The target is cell division protein ZapA from Oscillospiraceae.

Target sequence: MGKAAEKADEQEGAAVMAKNRIKISILGSDYIIASEEEENYVRQIAAETEKRIAGITRDNPRLSVTMAAVLAALDYCDEAVKATESADNLRSQIKDYLEDSSQARMEADEARRENEKLKKEVQTLRSRLEHQAAEPKKSAQVPGRTVAAPAPISRPAGQNRAYSQPAPEQKEKSTLDQEIMEFFQSGEAEE

Starting binder sequence: SSEERRKEIKRRLKRVNSRLIRAIRREAEASEAGDPEGARALREQIREALREMRRLLLELFEASQ

Predicted structure:
Amino acid sequence: MGKAAEKADEQEGAAVMAKNRIKISILGSDYIIASEEEENYVRQIAAETEKRIAGITRDNPRLSVTMAAVLAALDYCDEAVKATESADNLRSQIKDYLEDSSQARMEADEARRENEKLKKEVQTLRSRLEHQAAEPKKSAQVPGRTVAAPAPISRPAGQNRAYSQPAPEQKEKSTLDQEIMEFFQSGEAEE
Amino acid sequence: SSEERRKEIKRRLKRVNSRLIRAIRREAEASEAGDPEGARALREQIREALREMRRLLLELFEASQ
């Protein structure tokens, strides 16, 4: 309410000149409403309000129209409070799901990177075993030769590039998550 | 007397209306301050006041028959 009022102040000239004079009818009485809203929307709200009041009067025929209108206003206010609470609950739930989804994605990306690292190590080890099988006695036949094989298989110095670097793929999906969160923050402001 | 009962109901309506308006203002303030627990508690107070006001209006109608 207060935020919209500041923008409405800047539109003071437009409000004086533009704003629609919309004739509505509620229970046989005519009103002229000055509104920035679309005419069809205002008429729809008037029709819904009339329907609600008529329903209360039908259920309690001895009530004055004035009392029925007050009861309808209380019902609308209660419904608005419930809707606000439901929206806040949904926003909180979506925020939690987005956080969980982001965490699960990070864990999946880490596991994927480790899987690719292990696949390359397996491929290298398989290649070395194939070359050893194709190399009859290149290394002199020392009975302890299988012990020496562990040293050539281990490539500790060659794995530097697999460390710590953040995966570039995350940036696109992180940006989409940010857009979604910004959309829900924008929806909050519309209340 | 019937008149005395109507006066009492009107006094209670006045008090509930004041409570309702105050709770609505405070809920708006809590929401702007980023206090979701406070805002939720105030929404419950608003709904309670609305239920009481509805009941009192129906009582006033019954007392006016």

All structures and binding outcomes here are computed predictions, not measurements.

## Variant 1: Arg40Ser

Arg40, on the binder's second helix, lies against target Glu85 and forms a salt bridge with it. It would seem that Arg40Ser leaves predicted affinity for the target higher. Serine makes a hydrogen bond to Glu85 instead, and the binder shifts. A short polar side chain may let the helix settle better while still holding the glutamate. This variant becomes the parent for further substitutions.

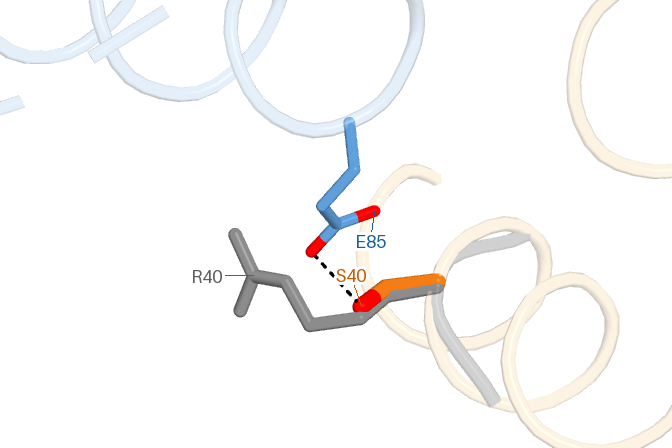
Arg40Ser beside target Glu85, with the old binder laid onto the new pose, the old side chain gray, the new one orange and the target's residue blue. Dashes in these pictures mark polar contacts in a single prediction; a bond that most other predictions lack is treated as absent in the text.

## Variant 2: Ile21Ala, Arg43Ile, Leu57Phe, Phe61Trp

Binder Ile21, on the first helix, grazes target Gly187. On the second, Arg43 contacts target Val81 and Thr84 and forms salt bridges with Glu85 and Asp88. Binder Leu57 meets target Met67 and Leu71, and binder Phe61 meets target Arg62, Leu63 and Leu176.

With these substitutions in place, the binder is predicted to underperform the parent badly. Ala21 has no steady contact, and Ile43 loses both salt bridges. In the shifted pose, Phe57 trades target Leu71 for Val70 and Leu74, while Trp61 trades target Leu176 for Met67. Lost charge pairing is a plausible cause, but no substitution is isolated.

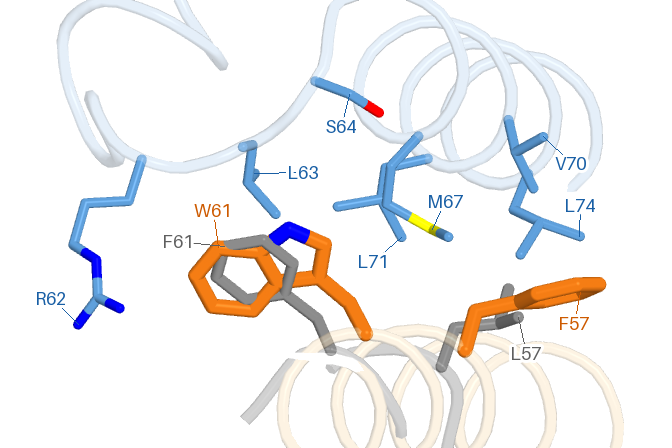
Phe61Trp and Leu57Phe with target Arg62, Leu63, Met67, Val70, Leu71 and Leu74.

## Variant 3: Ser40Ala

Binder Ser40 hydrogen-bonds to target Glu85. The Ser40Ala variant is expected to bind more weakly than the parent. Alanine only brushes the glutamate, which suggests that serine's hydroxyl matters and small size alone is not enough.

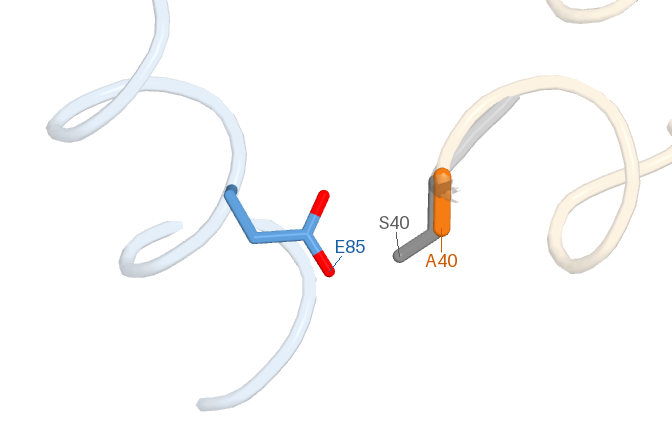
Ser40Ala beside target Glu85.

## Variant 4: Arg47Met

Binder Arg47, midway along the second helix, forms a salt bridge with target Asp78 and rests against Val81 and the like-charged Lys82. With Arg47Met, predicted binding suffers greatly. The binder can no longer be placed reliably. Losing the salt bridge probably outweighs any relief from repulsion by the lysine.

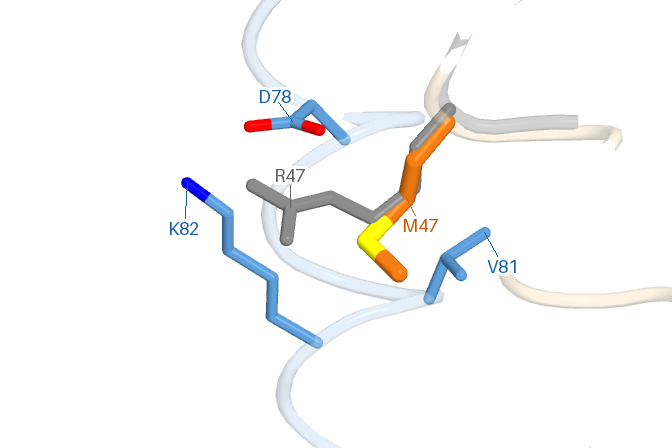
Arg47Met with target Asp78, Val81 and Lys82.

## Variant 5: Arg43Lys

Binder Arg43 pairs with both Glu85 and Asp88 of the target. The affinity prediction for Arg43Lys is a decline from the parent. Lysine keeps the packing and the Asp88 bridge but loses the Glu85 bridge. Elsewhere, binder Arg54 gains packing against target Asp75, and binder Leu57 leaves target Met67. Arginine's broad guanidinium group likely spans two carboxylates better than lysine's single amine.

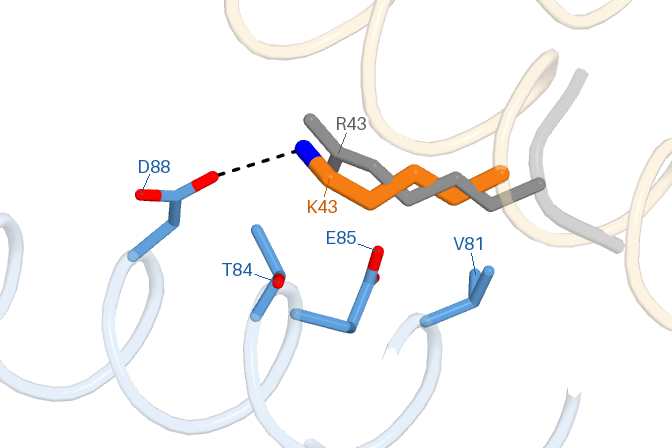
Arg43Lys with target Val81, Thr84, Glu85 and Asp88.

## Variant 6: Lys10Phe, Ala28Ser, Phe61Val, Ala63Val

Binder Lys10, on the first helix, forms a salt bridge with target Glu179, and binder Phe61 contacts target Arg62, Leu63 and Leu176. Neither alanine has a lasting target contact. In this binder, the combination does not appreciably alter predicted binding, and the parent stays.

Phe10 lets go of the target, Val61 meets target Leu63 and Met67, and Ser28 and Val63 remain unengaged. The Glu179 bridge and the aromatic ring at position 61 appear dispensable, though effects could be cancelling.

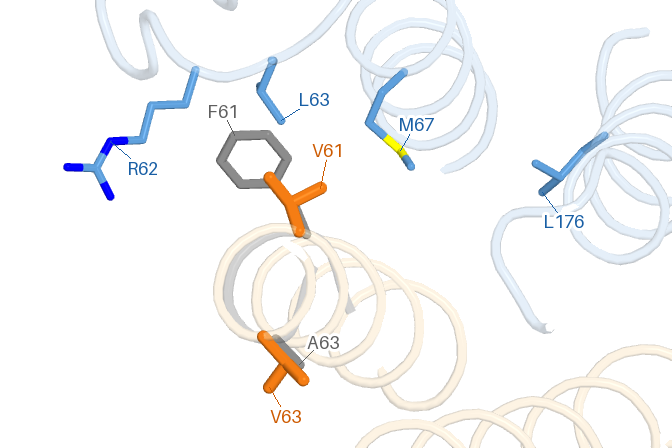
Phe61Val and Ala63Val with target Arg62, Leu63, Met67 and Leu176.

## Variant 7: Arg25Asp

Arg25, on the binder's first helix, has no regular partner on the target. It would seem that Arg25Asp leaves predicted affinity about where it was, and it is not kept. Aspartate finds no partner either, so the charge reversal probably falls outside the interface.

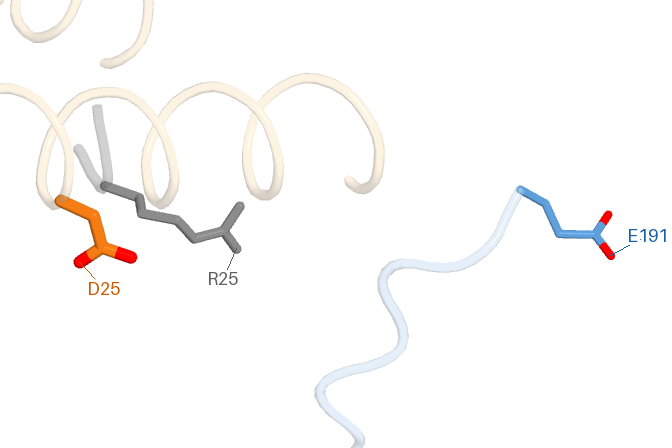
Arg25Asp with target Glu191.

## Variant 8: Lys14Arg, Ile21Lys, Phe61Val, Ala63Val

Binder Lys14 and Ile21 skim target Phe183 and Gly187, respectively. Binder Phe61 sits against target Arg62, Leu63 and Leu176, while binder Ala63 is unengaged. With these substitutions in place, the binder is predicted to roughly match the parent, which is retained.

Arg14 rests on target Phe183, Lys21 grazes target Glu188, and Val61 contacts target Leu63, Met67 and Leu176. Again, a smaller hydrophobic residue seems adequate at position 61.

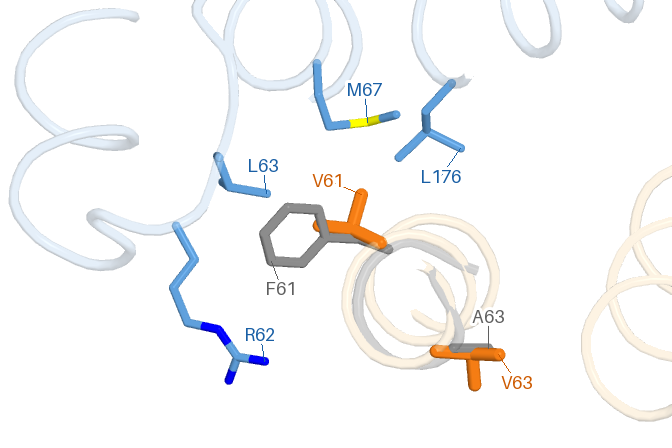
Phe61Val and Ala63Val alongside target Arg62, Leu63, Met67 and Leu176.

## Variant 9: Ser64Val

Ser64, near the binder's C-terminus, lies against target Leu176. The Ser64Val variant is expected to show weaker binding than the parent. Valine holds no steady contact, and the binder moves. Its branched side chain may fit this helix end less well, even beside a hydrophobic partner.

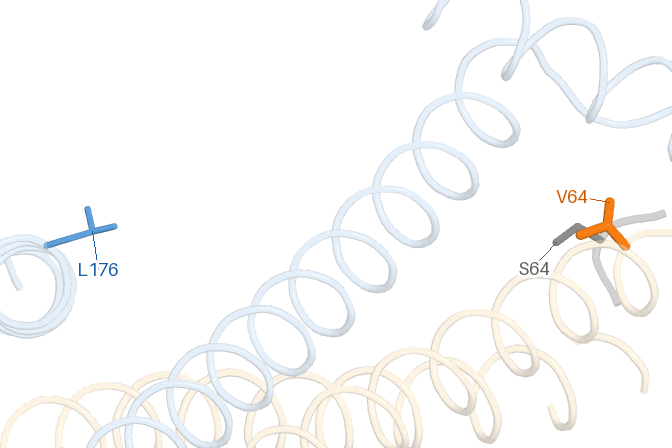
Ser64Val with target Leu176.

## Variant 10: Arg25Asp, Met53Ile, Arg54Glu, Leu57Asn

On the binder's second helix, Met53 contacts target Leu74 and Phe184, Arg54 pairs with target Asp75, and Leu57 contacts target Met67 and Leu71. Binder Arg25 has no partner. Under these substitutions, modelled binding suffers severely, and no dependable pose emerges.

Glu54 would face a like charge, and Asn57 would put a polar amide against hydrophobic residues. Arg25Asp is neutral alone, so the cause probably lies among the other three.

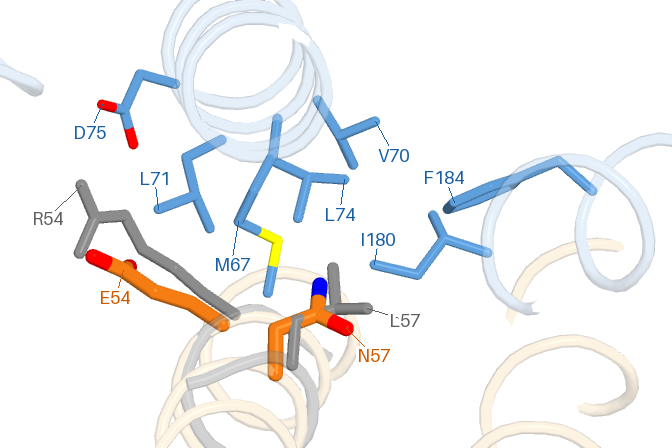
Leu57Asn and Arg54Glu, laid onto the parent's pose, with target Met67, Leu71, Leu74 and Asp75.

## Variant 11: Met53Glu

Binder Met53 lies against the hydrophobic target residues Leu74 and Phe184. The affinity prediction for Met53Glu is a steep decline from the parent. The binder adopts a different pose, with Glu53 touching target Val122 and pairing with Arg126. Burying a carboxylate at the original site is presumably costly, and a salt bridge elsewhere does not compensate.

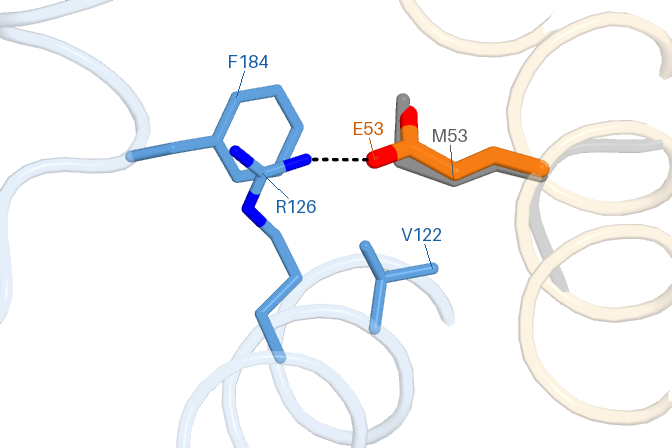
Met53Glu with target Val122, Arg126 and Phe184, the old binder laid onto the new pose.

## Variant 12: Ser64Met

Methionine replaces binder Ser64, which touches target Leu176. In this binder, Ser64Met reduces predicted binding. As with valine, the contact disappears and the pose shifts. Methionine is unbranched, so size or lost polarity is a likelier shared explanation than branching.

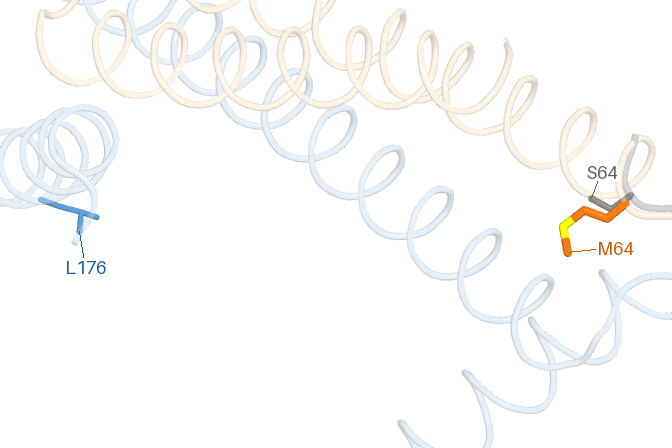
Ser64Met with target Leu176.

## Variant 13: Ser40Asp, Arg47Met, Leu58Met, Phe61Tyr

Binder Ser40 and Arg47 engage target Glu85 and Asp78, respectively. Binder Leu58 touches target Leu71, and binder Phe61 touches target Arg62, Leu63 and Leu176. It would seem that this combination leaves predicted affinity far lower.

The binder's placement is too uncertain to assign contacts. Arg47Met is very damaging alone and could suffice, while Asp40 may add repulsion from target Glu85.

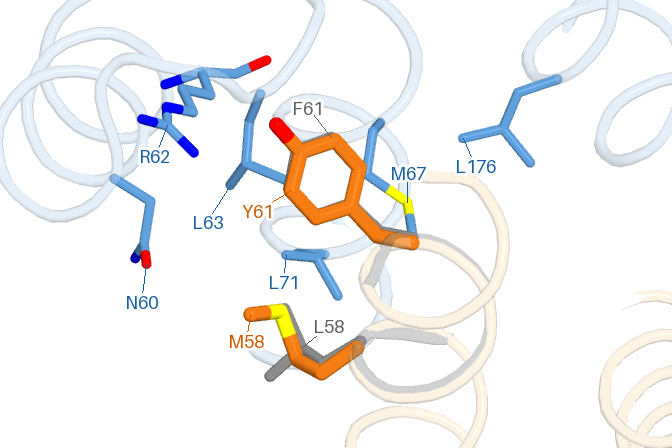
Phe61Tyr and Leu58Met, laid onto the parent's pose, with target Arg62, Leu63, Leu71 and Leu176.

## Variant 14: Arg47Lys

Lysine replaces binder Arg47, the salt-bridge partner of target Asp78. With Arg47Lys in place, the binder is predicted to fall far short of the parent. Lys47 still rests on target Val81 and Lys82, but pairs with Glu85 instead of Asp78. Binder Arg43 loses its own bridge to that glutamate, and binder Glu44 brings a like charge near it. Together with Arg47Met, this suggests that the Asp78 pairing matters more than positive charge alone.

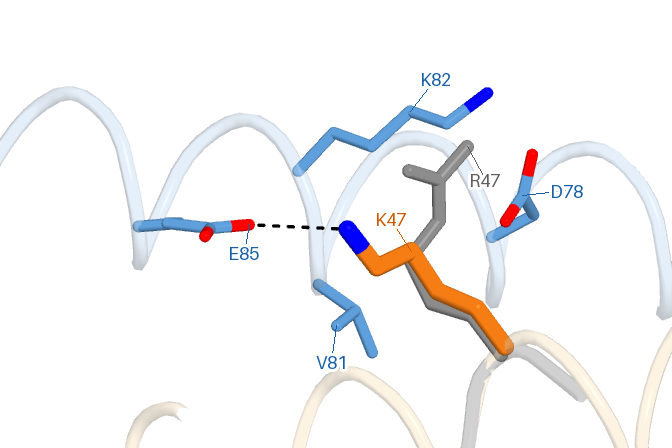
Arg47Lys with target Asp78, Val81, Lys82 and Glu85.

## Variant 15: Leu50Arg

Binder Leu50 sits mid-interface, against target Cys77 and Asp78. The Leu50Arg variant is expected to bind much more weakly than the parent. No trustworthy arrangement of the complex is found. Despite the nearby aspartate, this position probably needs compact hydrophobic packing and cannot accommodate a long, charged side chain.

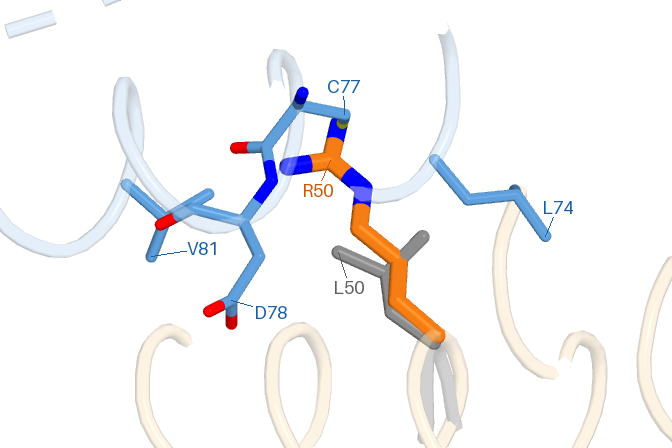
Leu50Arg, laid onto the parent's pose, with target Leu74, Cys77, Asp78 and Val81.

## Variant 16: Lys10Arg, Leu13Arg, Leu57Gly, Phe61Trp

Binder Lys10 and Leu13 engage target Glu179 and Phe183, respectively. Binder Leu57 covers target Met67 and Leu71, and binder Phe61 meets target Arg62, Leu63 and Leu176. With this set, computed binding suffers heavily, and the pose is unresolved.

Glycine removes a packing side chain and tends to destabilize helices, while Arg13 puts charge into a hydrophobic contact. Either could contribute, but the effects cannot be separated.

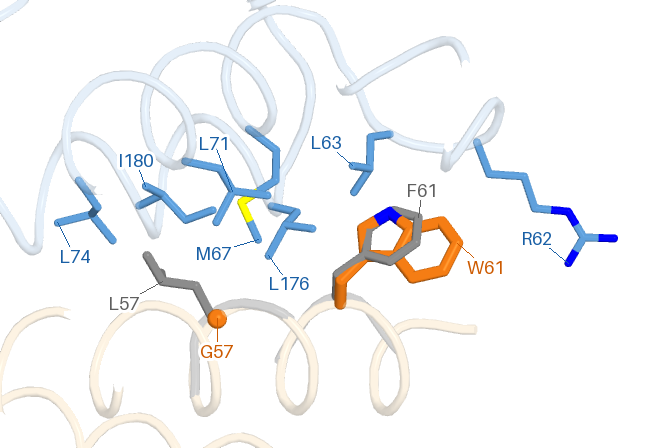
Phe61Trp and Leu57Gly, laid onto the parent's pose, with target Arg62, Leu63, Met67, Leu71 and Leu176.

## Variant 17: Ile24Met, Pro36Arg, Arg51Ala, Glu62Asp

Ile24 lies on the binder's first helix and the other three on its second. None has a steady target contact. The affinity prediction for this combination is an improvement over the parent, and all four substitutions are carried forward.

The pose shifts, with Arg36 hydrogen-bonding to target Asn89 and resting against Ser92, while Asp62 forms a salt bridge with target Arg62. Met24 and Ala51 stay unengaged. New contacts at both ends of the helix may explain the gain, though no single substitution can be credited.

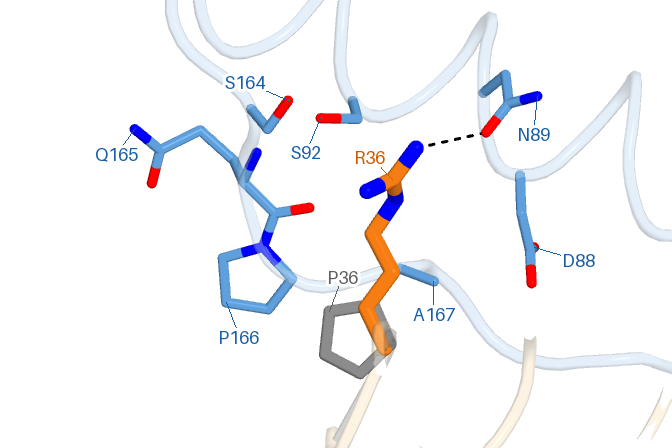
Pro36Arg with target Asp88, Asn89 and Ser92, the old binder laid onto the new pose.

## Variant 18: Asn17Leu, Leu20Tyr, Glu27Trp, Met53Phe

In the new parent, Met53 contacts target Leu74, while the three first-helix residues have no lasting target contact. In this binder, the substitutions sharply reduce predicted binding. There is no reliable pose, so contacts cannot explain the loss. The added aromatic rings might crowd the interface or disturb the binder's own fold.

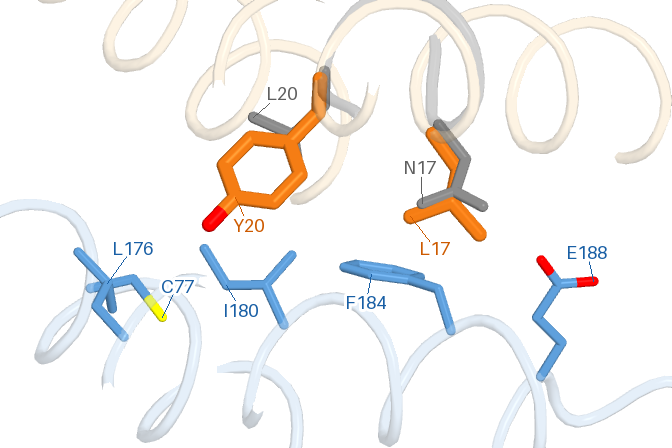
Leu20Tyr and Asn17Leu, laid onto the parent's pose, with target Cys77, Leu176, Ile180, Phe184 and Glu188.

## What the predictions favor

The best design is variant 17, which carries Ile24Met, Pro36Arg, Arg40Ser, Arg51Ala and Glu62Asp. It is predicted to bind far better than the starting binder, through a confidently modelled interface.

Final binder sequence: SSEERRKEIKRRLKRVNSRLIRAMRREAEASEAGDREGASALREQIREALAEMRRLLLELFDASQ

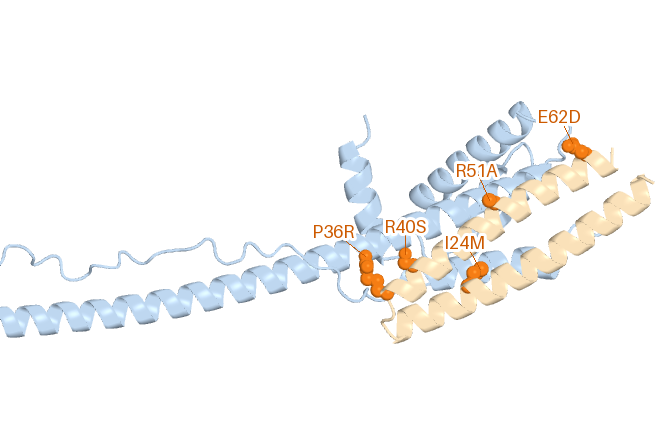
The whole final complex, with the target pale blue, the binder pale orange and side chains that differ from the start as orange spheres.

The predictions favor a binder whose second helix follows the target from Arg62 to Ser92, matching an acidic stretch and a hydrophobic one. Along the acidic stretch, they favor binder Arg47 facing target Asp78, and binder Arg43 spanning target Glu85 and Asp88. Even lysine falls short at these positions, especially 47. At binder position 40, serine's small hydrogen-bonding side chain does better than arginine or alanine. Binder Arg54 adds a bridge to target Asp75, although it is never tested alone.

Toward the hydrophobic stretch, the predictions favor nonpolar binder residues: Leu50 against target Cys77, Met53 against target Leu74, and Leu57 and Leu58 against target Leu71. Position 61 appears to accept phenylalanine or valine beside target Leu63. Binder Arg36 and Asp62 extend the interface with polar contacts to target Asn89 and Arg62, though the evidence for them comes from a combined change.

The changes to avoid are replacing Arg43 or Arg47, introducing charge at binder positions 50 or 53, and putting a larger hydrophobic residue at 64. Every variant that replaces Leu57 also fares much worse, though always alongside other substitutions.